User: Which surface does this nanobody cover on its target, an N-acetyltransferase from Sphingobacterium?

Target: MEIVLTDTRNITADQILPLYEANAWSAAQKSDRLLKGLINSHSLITAWNGDILVGLGNAISDGHLVVYYPHLLVLPSYQGKGIGHLIMDKMQQIYKDFHMQMLTADGKAIDFYKKVGFERAGQTEPMWIYSGGDH

Starting nanobody: QVQLQESGGGLVQAGGSLRLSCAASGSDSPIYMSGWYRQAPGKQRELVAHSGVVSKPDYADSVKGRFTISRDNAKNTVYLQMNSLKPEDTAVYYCNALIPVTDTLWVLYWGQGTQVTVSS

This is the structural model for those sequences.
């Protein structure tokens, strides 16, 4: 079976839930709200093995100056196969001329994002009000 | 039908060089991204080098400074220049490429592999 990427939004809550649960994201508790958020993204790239959603990434943007990447997930059994790189390369192609591409990453993901060209923002720090529980 | 074919493998003495090629046929679409992977006997397939359209190439730590990925978009061909080869580089080398099939669909294709053997 081969991996296929698409930017169509033909996804269902039943398809996304296993991906989020396998990655232990608390957003899986509200799959309808999660699905609506993903579908309303400025960009959504999904990766498939047949009917199985094996990864996704989304982007929020004004369409002109800045883009934020809230989610990049790959099923644990499919990690290490380059799927995260495929998704991020497609995203960086879409937004290559933007003034700023930004994200937040936990300690495990920082090395991955450095490899795809991100760096820590120097003395700039993200600020948030956070209501999740998956830290 | 899209096909990827690796070539350029073979037997080489330690310290030598090889250049692998991966030619895409059966599509007029450009390669969006590509990578080289290798699999030694009894081991898992591992990433060697990855090249995208806009991102800088990325390399496994074990090959940095010795291997270079490049491509010729006119020929739809990806290359891996391997210098200063070591016996631990012995493996079957596979290329992959992400190629658009439609405006909304991109498929990751894999080649069949080419053997590289580095003797001491």
């Amino acid at each position: 079976m081969e991996i296929v990427l698409t930017d169509t939004r033909n996804i269902t809550a039943d398809q996304i839930l296993p991906l989020y649960e396998a990655n232990a994201w608390s957003a899986a508790q509200k799959s309808d709200r999660l699905l609506k958020g993903l579908i309303n993204s400025h960009s959504l790239i999904t990766a498939w093995n047949g009917d199985i959603l094996v990864g996704l990434g989304n982007a929020i943007s004004d369409g002109h100056l800045v883009v934020y990447y809230p989610h990049l997930l790959v099923l644990p059994s499919y990690q290490g196969k380059g799927i995260g790189h495929l998704i991020m390369d497609k995203m960086q192609q879409i937004y290559k001329d933007f003034h700023m591409q930004m994200l937040t990453a936990d300690g495990k993901a920082i090395d991955f994002y450095k490899k795809v060209g991100f760096e820590r923002a120097g003395q700039t720090e993200p600020m948030w009000i956070y209501s999740g529980g998956d830290h | 039908q899209v096909q990827l074919q690796e070539s350029g493998g073979g037997l080489v003495q330690a310290g030598g060089s090889l250049r692998l090629s991966c030619a895409a046929s059966g599509s007029d679409s450009p390669i969006y991204m590509s990578g080289w992977y290798r699999q030694a006997p009894g081991k898992q397939r591992e990433l060697v080098a990855h090249s995208g359209v806009v991102s800088k190439p990325d390399y496994a730590d074990s090959v940095k400074g010795r291997f270079t990925i490049s491509r010729d978009n006119a020929k739809n061909t990806v290359y891996l220049q391997m210098n200063s080869l070591k016996p631990e580089d012995t493996a079957v080398y596979y290329c992959n490429a992400l190629i658009p099939v439609t405006d909304t669909l991109w498929v990751l294709y894999w080649g069949q592999g080419t053997q590289v053997t580095v003797s001491s």

Reply: It covers two neighbouring features. The binder's CDR3 pairs with the target's N-terminal strand, Ile3 to Thr6, and reaches the loop beyond. CDR1 and CDR2 lie across the target helix running from His85 to Gln93. Numbering is sequential along each chain, not by an antibody scheme. Every structure and binding outcome here comes from modelling, not measurement.

User: In CDR3, Asp103 grazes the target's Asp7, while Trp106 pairs backbones with target Leu5 and lies against Leu5, Thr6, Asp7 and Lys90. Is predicted binding tighter or looser after D103E/W106Y?

Reply: Looser. Glu103 finds no steady partner, and Tyr106 touches only the target's Leu5, without the backbone bond. The smaller ring probably covers less of this patch, though either mutation could contribute.

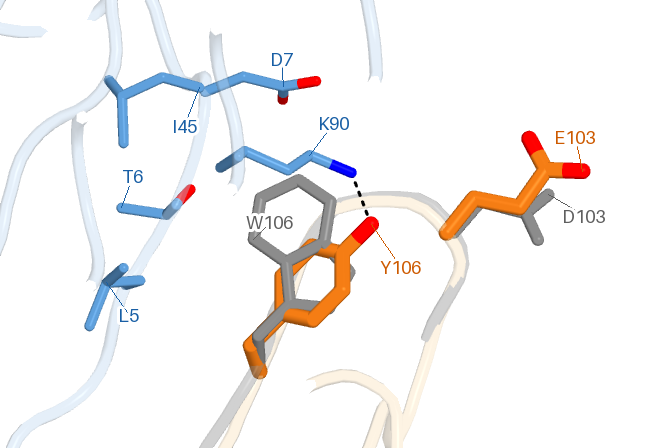
D103E/W106Y near target Leu5, Thr6, Asp7 and Lys90, with old side chains gray, new ones orange and target residues blue. Each close-up shows one of several predicted models, with close polar atoms joined by dashes; a bond that most other predictions lack is treated as absent in the text.

User: Tyr32 in CDR1 rests against the target's Lys90, as does Trp106. Does Y32E/W106Q strengthen binding in the model?

Reply: No, predicted binding gets weaker. Glu32 forms a salt bridge with target Lys90, and Gln106 keeps the backbone bond to Leu5 but none of tryptophan's packing. That lost surface may outweigh the charge pair, but this variant cannot separate them.

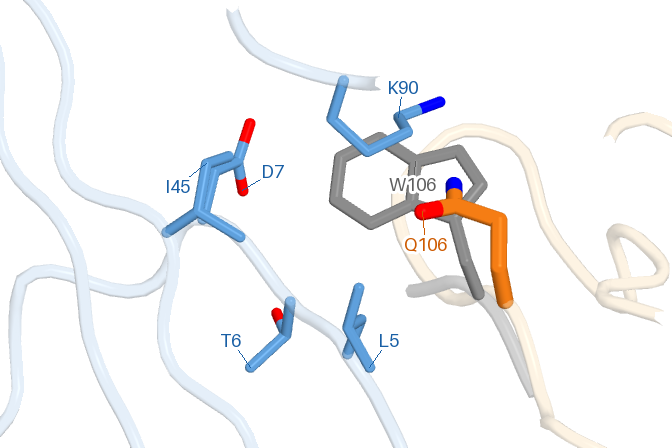
W106Q beside target Leu5, Thr6, Asp7 and Lys90.

User: Thr104 in CDR3 bonds through its backbone to the target's Thr6 and Asp7 and touches Thr8. If we introduce Y32I/T104N, also replacing the tyrosine beside target Lys90, should we expect improvement?

Reply: No, expect a decline. Ile32 makes no lasting contact. Asn104 keeps the bond to target Thr6 and touches Asp7, but loses the Asp7 bond and the Thr8 contact. Either loss of fit could be responsible.

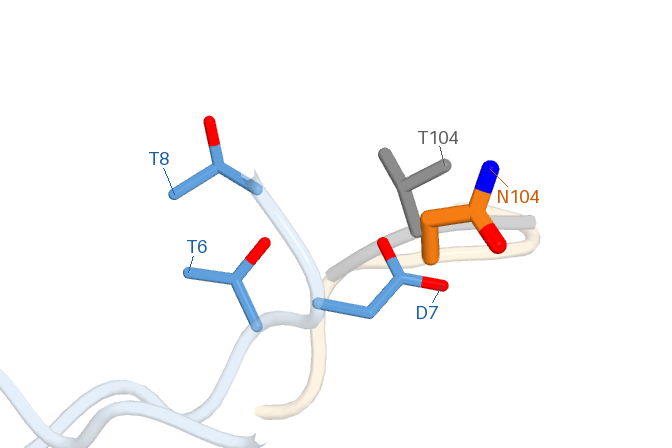
T104N with target Thr6, Asp7 and Thr8.

User: Val107 in CDR3 sits against the target's Glu2 and Val4. How would you characterise the impact of V107E on the bound state?

Reply: It is predicted to be destabilised. Glu107 touches only target Val4, and the binder's Thr104 loses its bond to Asp7, although new hydrogen bonds appear along the helix. An acid is probably unwelcome so near the target's Glu2.

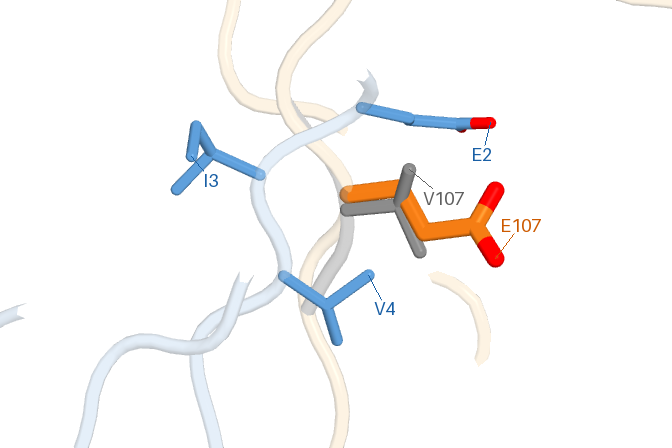
V107E next to target Glu2, Ile3 and Val4.

User: Met33 in CDR1 contacts His85, Leu86 and Asp89 on the target helix. Relative to the parent sequence, would M33D be expected to raise or lower binding?

Reply: Raise it, most likely, and by a lot. Asp33 touches target Leu86 and Asp89, despite sharing the latter's charge, so its own contacts don't explain the gain. Elsewhere, the binder's Tyr37, Ser55 and Asp58 gain hydrogen bonds to target Gly82, Asp89 and His85, respectively. Perhaps a shorter side chain lets the helix settle better. M33D joins the parent sequence.

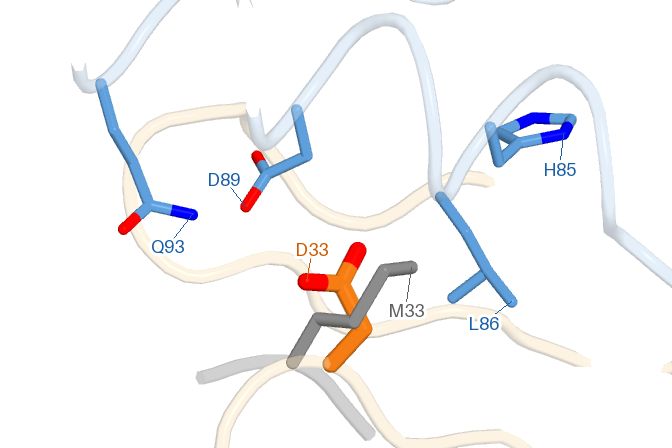
M33D against target His85, Leu86, Asp89 and Gln93.

User: Besides Asp33 on that helix, Val53 in CDR2 bonds through its backbone to target Asp89 and touches Gln93. Tighter or looser predicted binding after D33L/V53L?

Reply: Much looser. Both leucines keep their predecessors' contacts, but the binder's Ser55 and Asp58 lose their newly gained bonds. That would fit a preference for something small or polar at 33, though Leu53 is not ruled out.

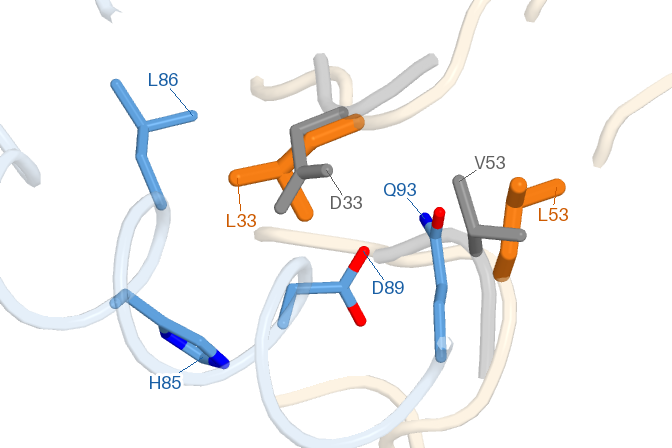
D33L/V53L with target His85, Leu86, Asp89 and Gln93.

User: In CDR3, Leu98 meets the target's Leu86 and Tyr109 meets its Glu2. Does L98F/Y109G strengthen predicted binding?

Reply: No, it gets far weaker. Phe98 reaches target Leu5 as well as Leu86, Gly109 loses hold of Glu2, and the binder's Val54 and Asp58 lose hydrogen bonds to the helix. The ring may crowd the site, or glycine may slacken the loop.

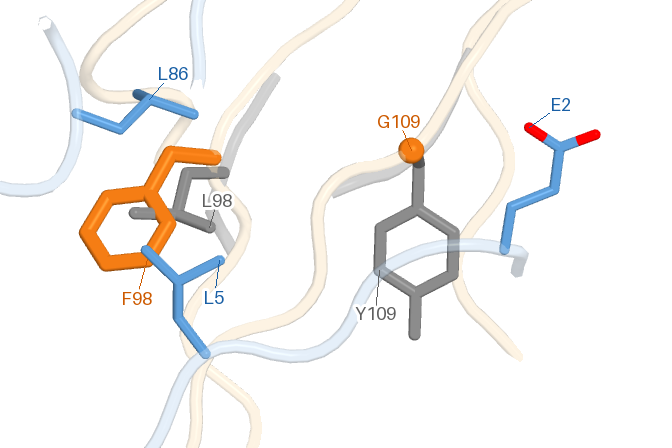
L98F/Y109G near target Glu2, Leu5 and Leu86.

User: Back to Val53, bonded to target Asp89 and touching Gln93. Should we expect V53K to improve the binder?

Reply: No, expect no meaningful change. Lys53 keeps both contacts and forms no salt bridge. The hydrogen bond uses the binder's backbone, which probably makes the side chain less important.

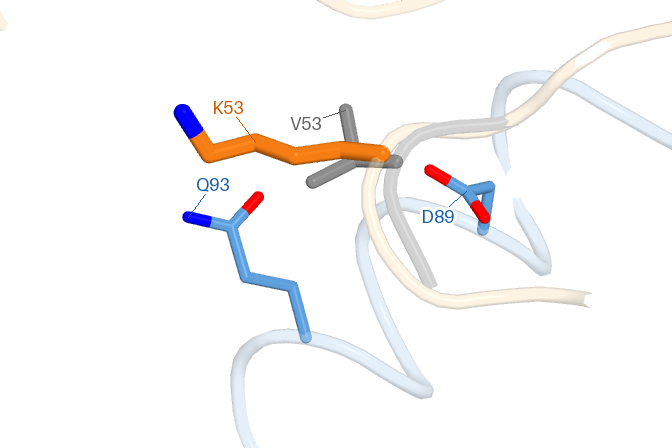
V53K beside target Asp89 and Gln93.

User: How would you characterise the impact of L98H, which replaces the leucine touching target Leu86?

Reply: The bound state is predicted to be strongly destabilised. The model cannot place the binder reliably, so there are no new contacts to describe. A polar ring plausibly suits this hydrophobic spot poorly.

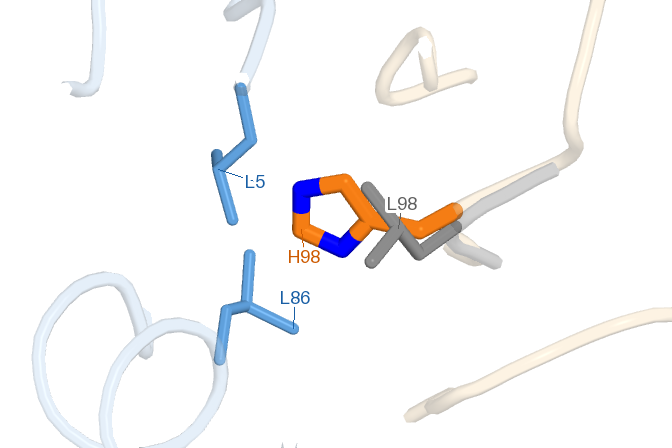
L98H laid onto the parent's pose, near target Leu5 and Leu86.

User: Thr104 now bonds to target Thr6 and touches Asp7 and Thr8. Would T104V be expected to raise or lower binding?

Reply: Lower it, most likely. Val104 keeps the bond and the contact with target Asp7 but, like asparagine, loses Thr8. Valine is nearly threonine's shape, so the hydroxyl seems to matter beside this polar loop.

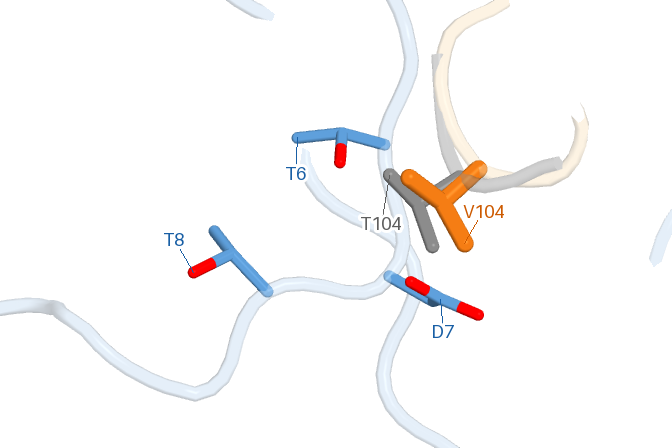
T104V alongside target Thr6, Asp7 and Thr8.

User: Take Leu98 again, against the target's Leu86. Tighter or looser predicted binding after L98R?

Reply: Far looser, and again without a trustworthy bound arrangement. Burying a long, charged side chain among hydrophobic ones is probably costly. Every variant replacing Leu98 has fared badly, suggesting a need for compact, nonpolar packing.

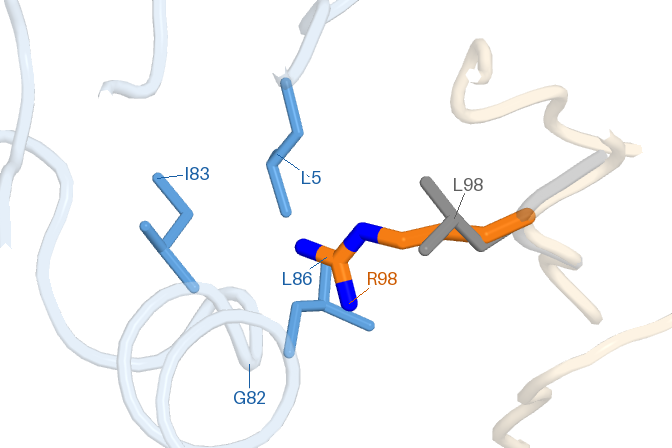
L98R laid onto the parent's pose, among target Leu5, Gly82, Ile83 and Leu86.

User: His50 in CDR2 leans on the target's His85, and Tyr109 on its Glu2. Does H50N/Y109N strengthen binding in the model?

Reply: No, predicted binding weakens. Asn50 still touches target His85, but Asn109 has no stable partner. The binder's Tyr37 and Asp58 lose hydrogen bonds while Ser55 and Thr104 gain them. Losing either ring could account for the decline.

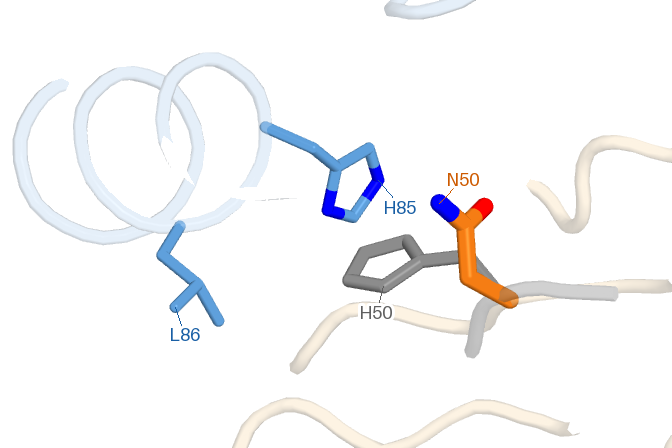
H50N by target His85 and Leu86.

User: Val54 in CDR2 bonds through its backbone to target Asp89 and touches Gln92 and Gln93. Asn96 in CDR3 just brushes target Lys81. Should we expect improvement from V54H/N96D?

Reply: No, expect a steep decline. No dependable pose emerges, so the cause is uncertain. Histidine may be too bulky against the helix, or the new charge may disturb the base of CDR3.

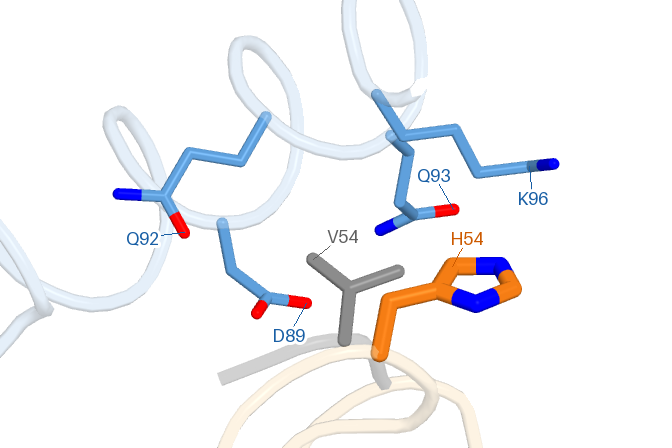
V54H laid onto the parent's pose, near target Asp89, Gln92, Gln93 and Lys96.

User: Tyr32 now only skims the target's Lys90 and Gln93. What impact does Y32E alone have on the bound state?

Reply: It is predicted to be stabilised. Glu32 forms a salt bridge with target Lys90, and the binder's Thr104 regains its bond to Asp7. A charge pair likely offers more than a glancing ring. This points to W106Q as the earlier liability, although that parent differed. Y32E is carried forward.

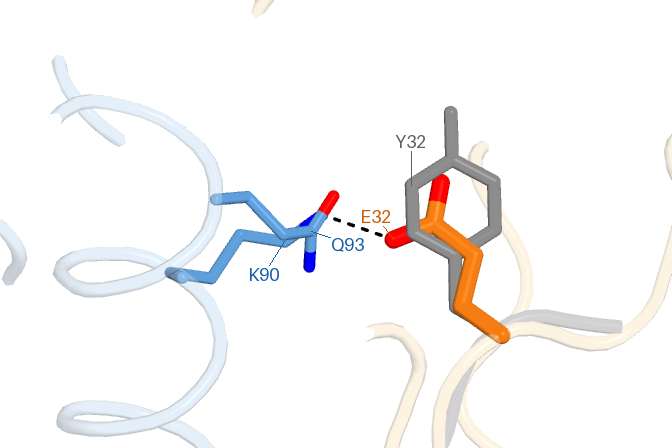
Y32E facing target Lys90 and Gln93.

User: Asp33 still touches target Leu86 and the like-charged Asp89. Would D33S be expected to raise or lower binding?

Reply: Neither; it would likely stay about the same, so the parent keeps Asp33. Ser33 hydrogen-bonds to target Asp89, but binder residues 53 to 55 lose their backbone bonds to it. Gains and losses may cancel, and a negative charge at 33 appears unnecessary.

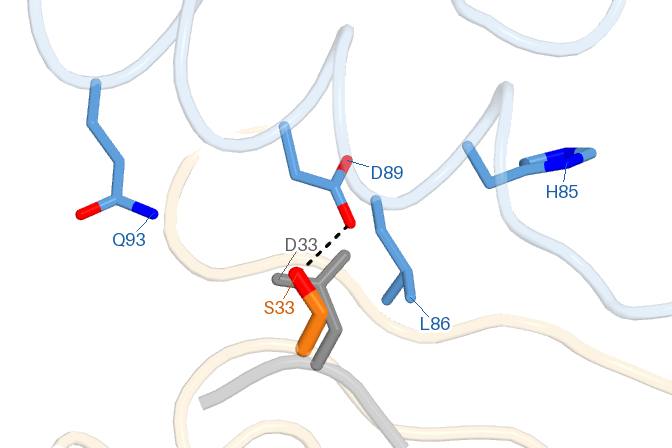
D33S with target His85, Leu86, Asp89 and Gln93.

User: Ser55 in CDR2 bonds to target Asp89 through both backbone and side chain, while Pro100 in CDR3 has no regular partner. Tighter or looser predicted binding after S55I/P100R?

Reply: Tighter. Ile55 keeps the backbone bond and nestles among the target's His85, Met88, Asp89, Gln92 and Val116. Arg100 makes no steady contact. The added hydrophobic packing is a plausible reason, but neither mutation is tested alone. Both enter the parent sequence.

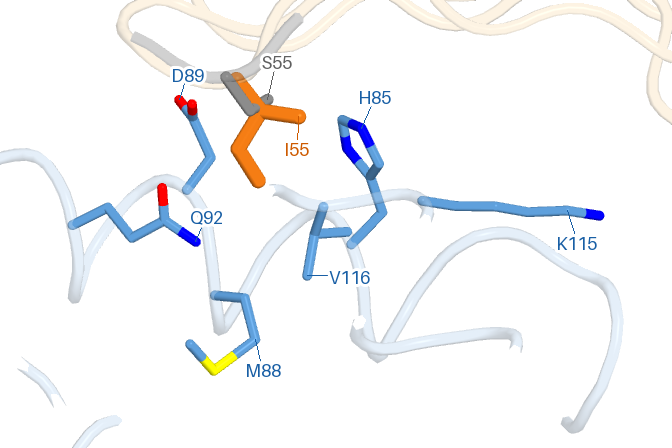
S55I amid target His85, Met88, Asp89, Gln92 and Val116.

User: Leu108 in CDR3 pairs backbones with target Ile3 and touches Ile3 and Leu86. Does L108Y strengthen predicted binding?

Reply: No, it stays about the same. Tyr108 preserves those contacts and adds a hydrogen bond to the backbone of target Lys81. That bond may only repay the cost of taking the hydroxyl out of water. The parent keeps leucine.

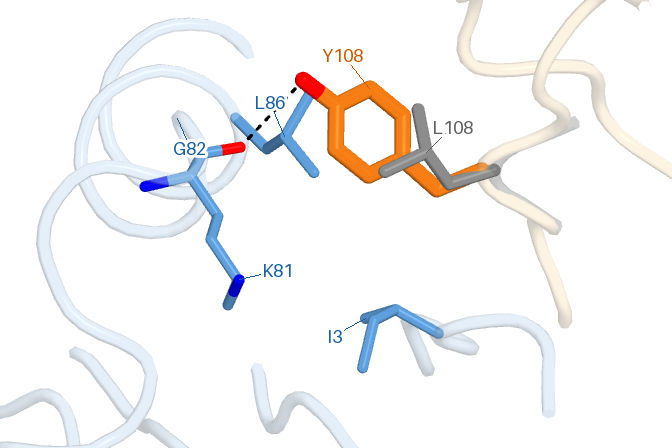
L108Y near target Ile3, Lys81, Gly82 and Leu86.

User: Val53 retains its bond to target Asp89 and its contact with Gln93. Should we expect V53L alone to improve the binder?

Reply: No, expect no real change. Leu53 makes the same contacts, as lysine did, so the position appears tolerant. That makes D33L the likelier cause of the earlier large drop, allowing for the different parent.

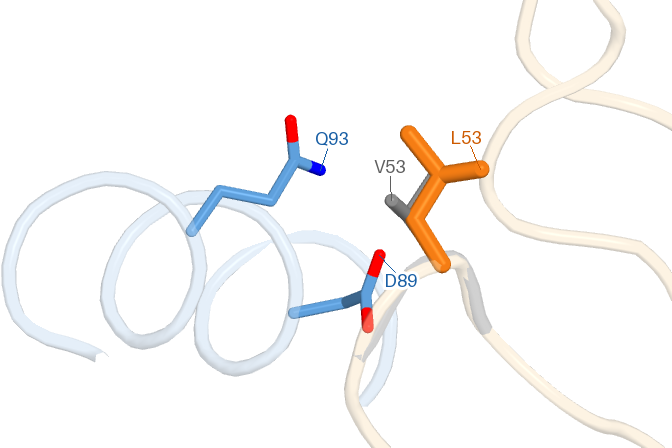
V53L beside target Asp89 and Gln93.

User: Which design comes out best overall?

Reply: The one carrying Y32E/M33D/S55I/P100R. It is predicted to bind far better than the start, with a confidently modelled interface.

Final nanobody: QVQLQESGGGLVQAGGSLRLSCAASGSDSPIEDSGWYRQAPGKQRELVAHSGVVIKPDYADSVKGRFTISRDNAKNTVYLQMNSLKPEDTAVYYCNALIRVTDTLWVLYWGQGTQVTVSS

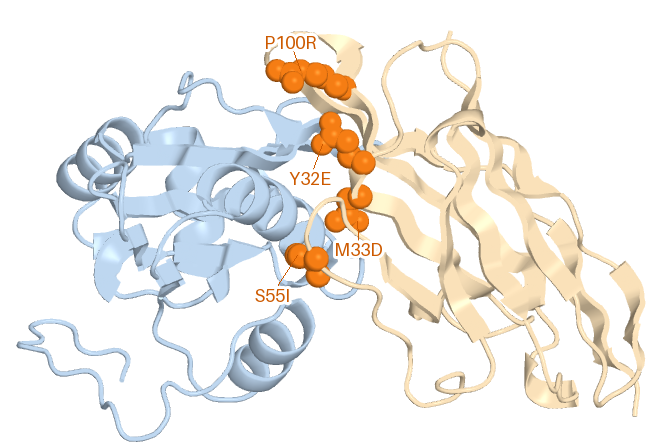
The whole final complex, with the target pale blue, the binder pale orange and side chains that differ from the start as orange spheres.

User: What does this target want from a binder?

Reply: Along the target's strand, the predictions favor backbone pairing from binder residues 106 and 108, with a broad tryptophan at 106, threonine at 104 and leucine at 98 against target Leu5 and Leu86. Position 108 accepts leucine or tyrosine.

Along the helix, they favor backbone bonds from binder residues 53 to 55 to target Asp89, glutamate at 32 facing target Lys90, and a small polar residue at 33, either aspartate or serine. Isoleucine at 55 fits near target Met88 and Val116, though its benefit is seen only together with Arg100. Position 53 takes valine, leucine or lysine.

They disfavor polar or charged residues at 98, glutamate at 107 near target Glu2, valine at 104 and longer hydrophobic side chains at 33. Shrinking Trp106 or replacing His50, Val54, Asn96 or Tyr109 also looks risky, although that evidence comes only from paired mutations.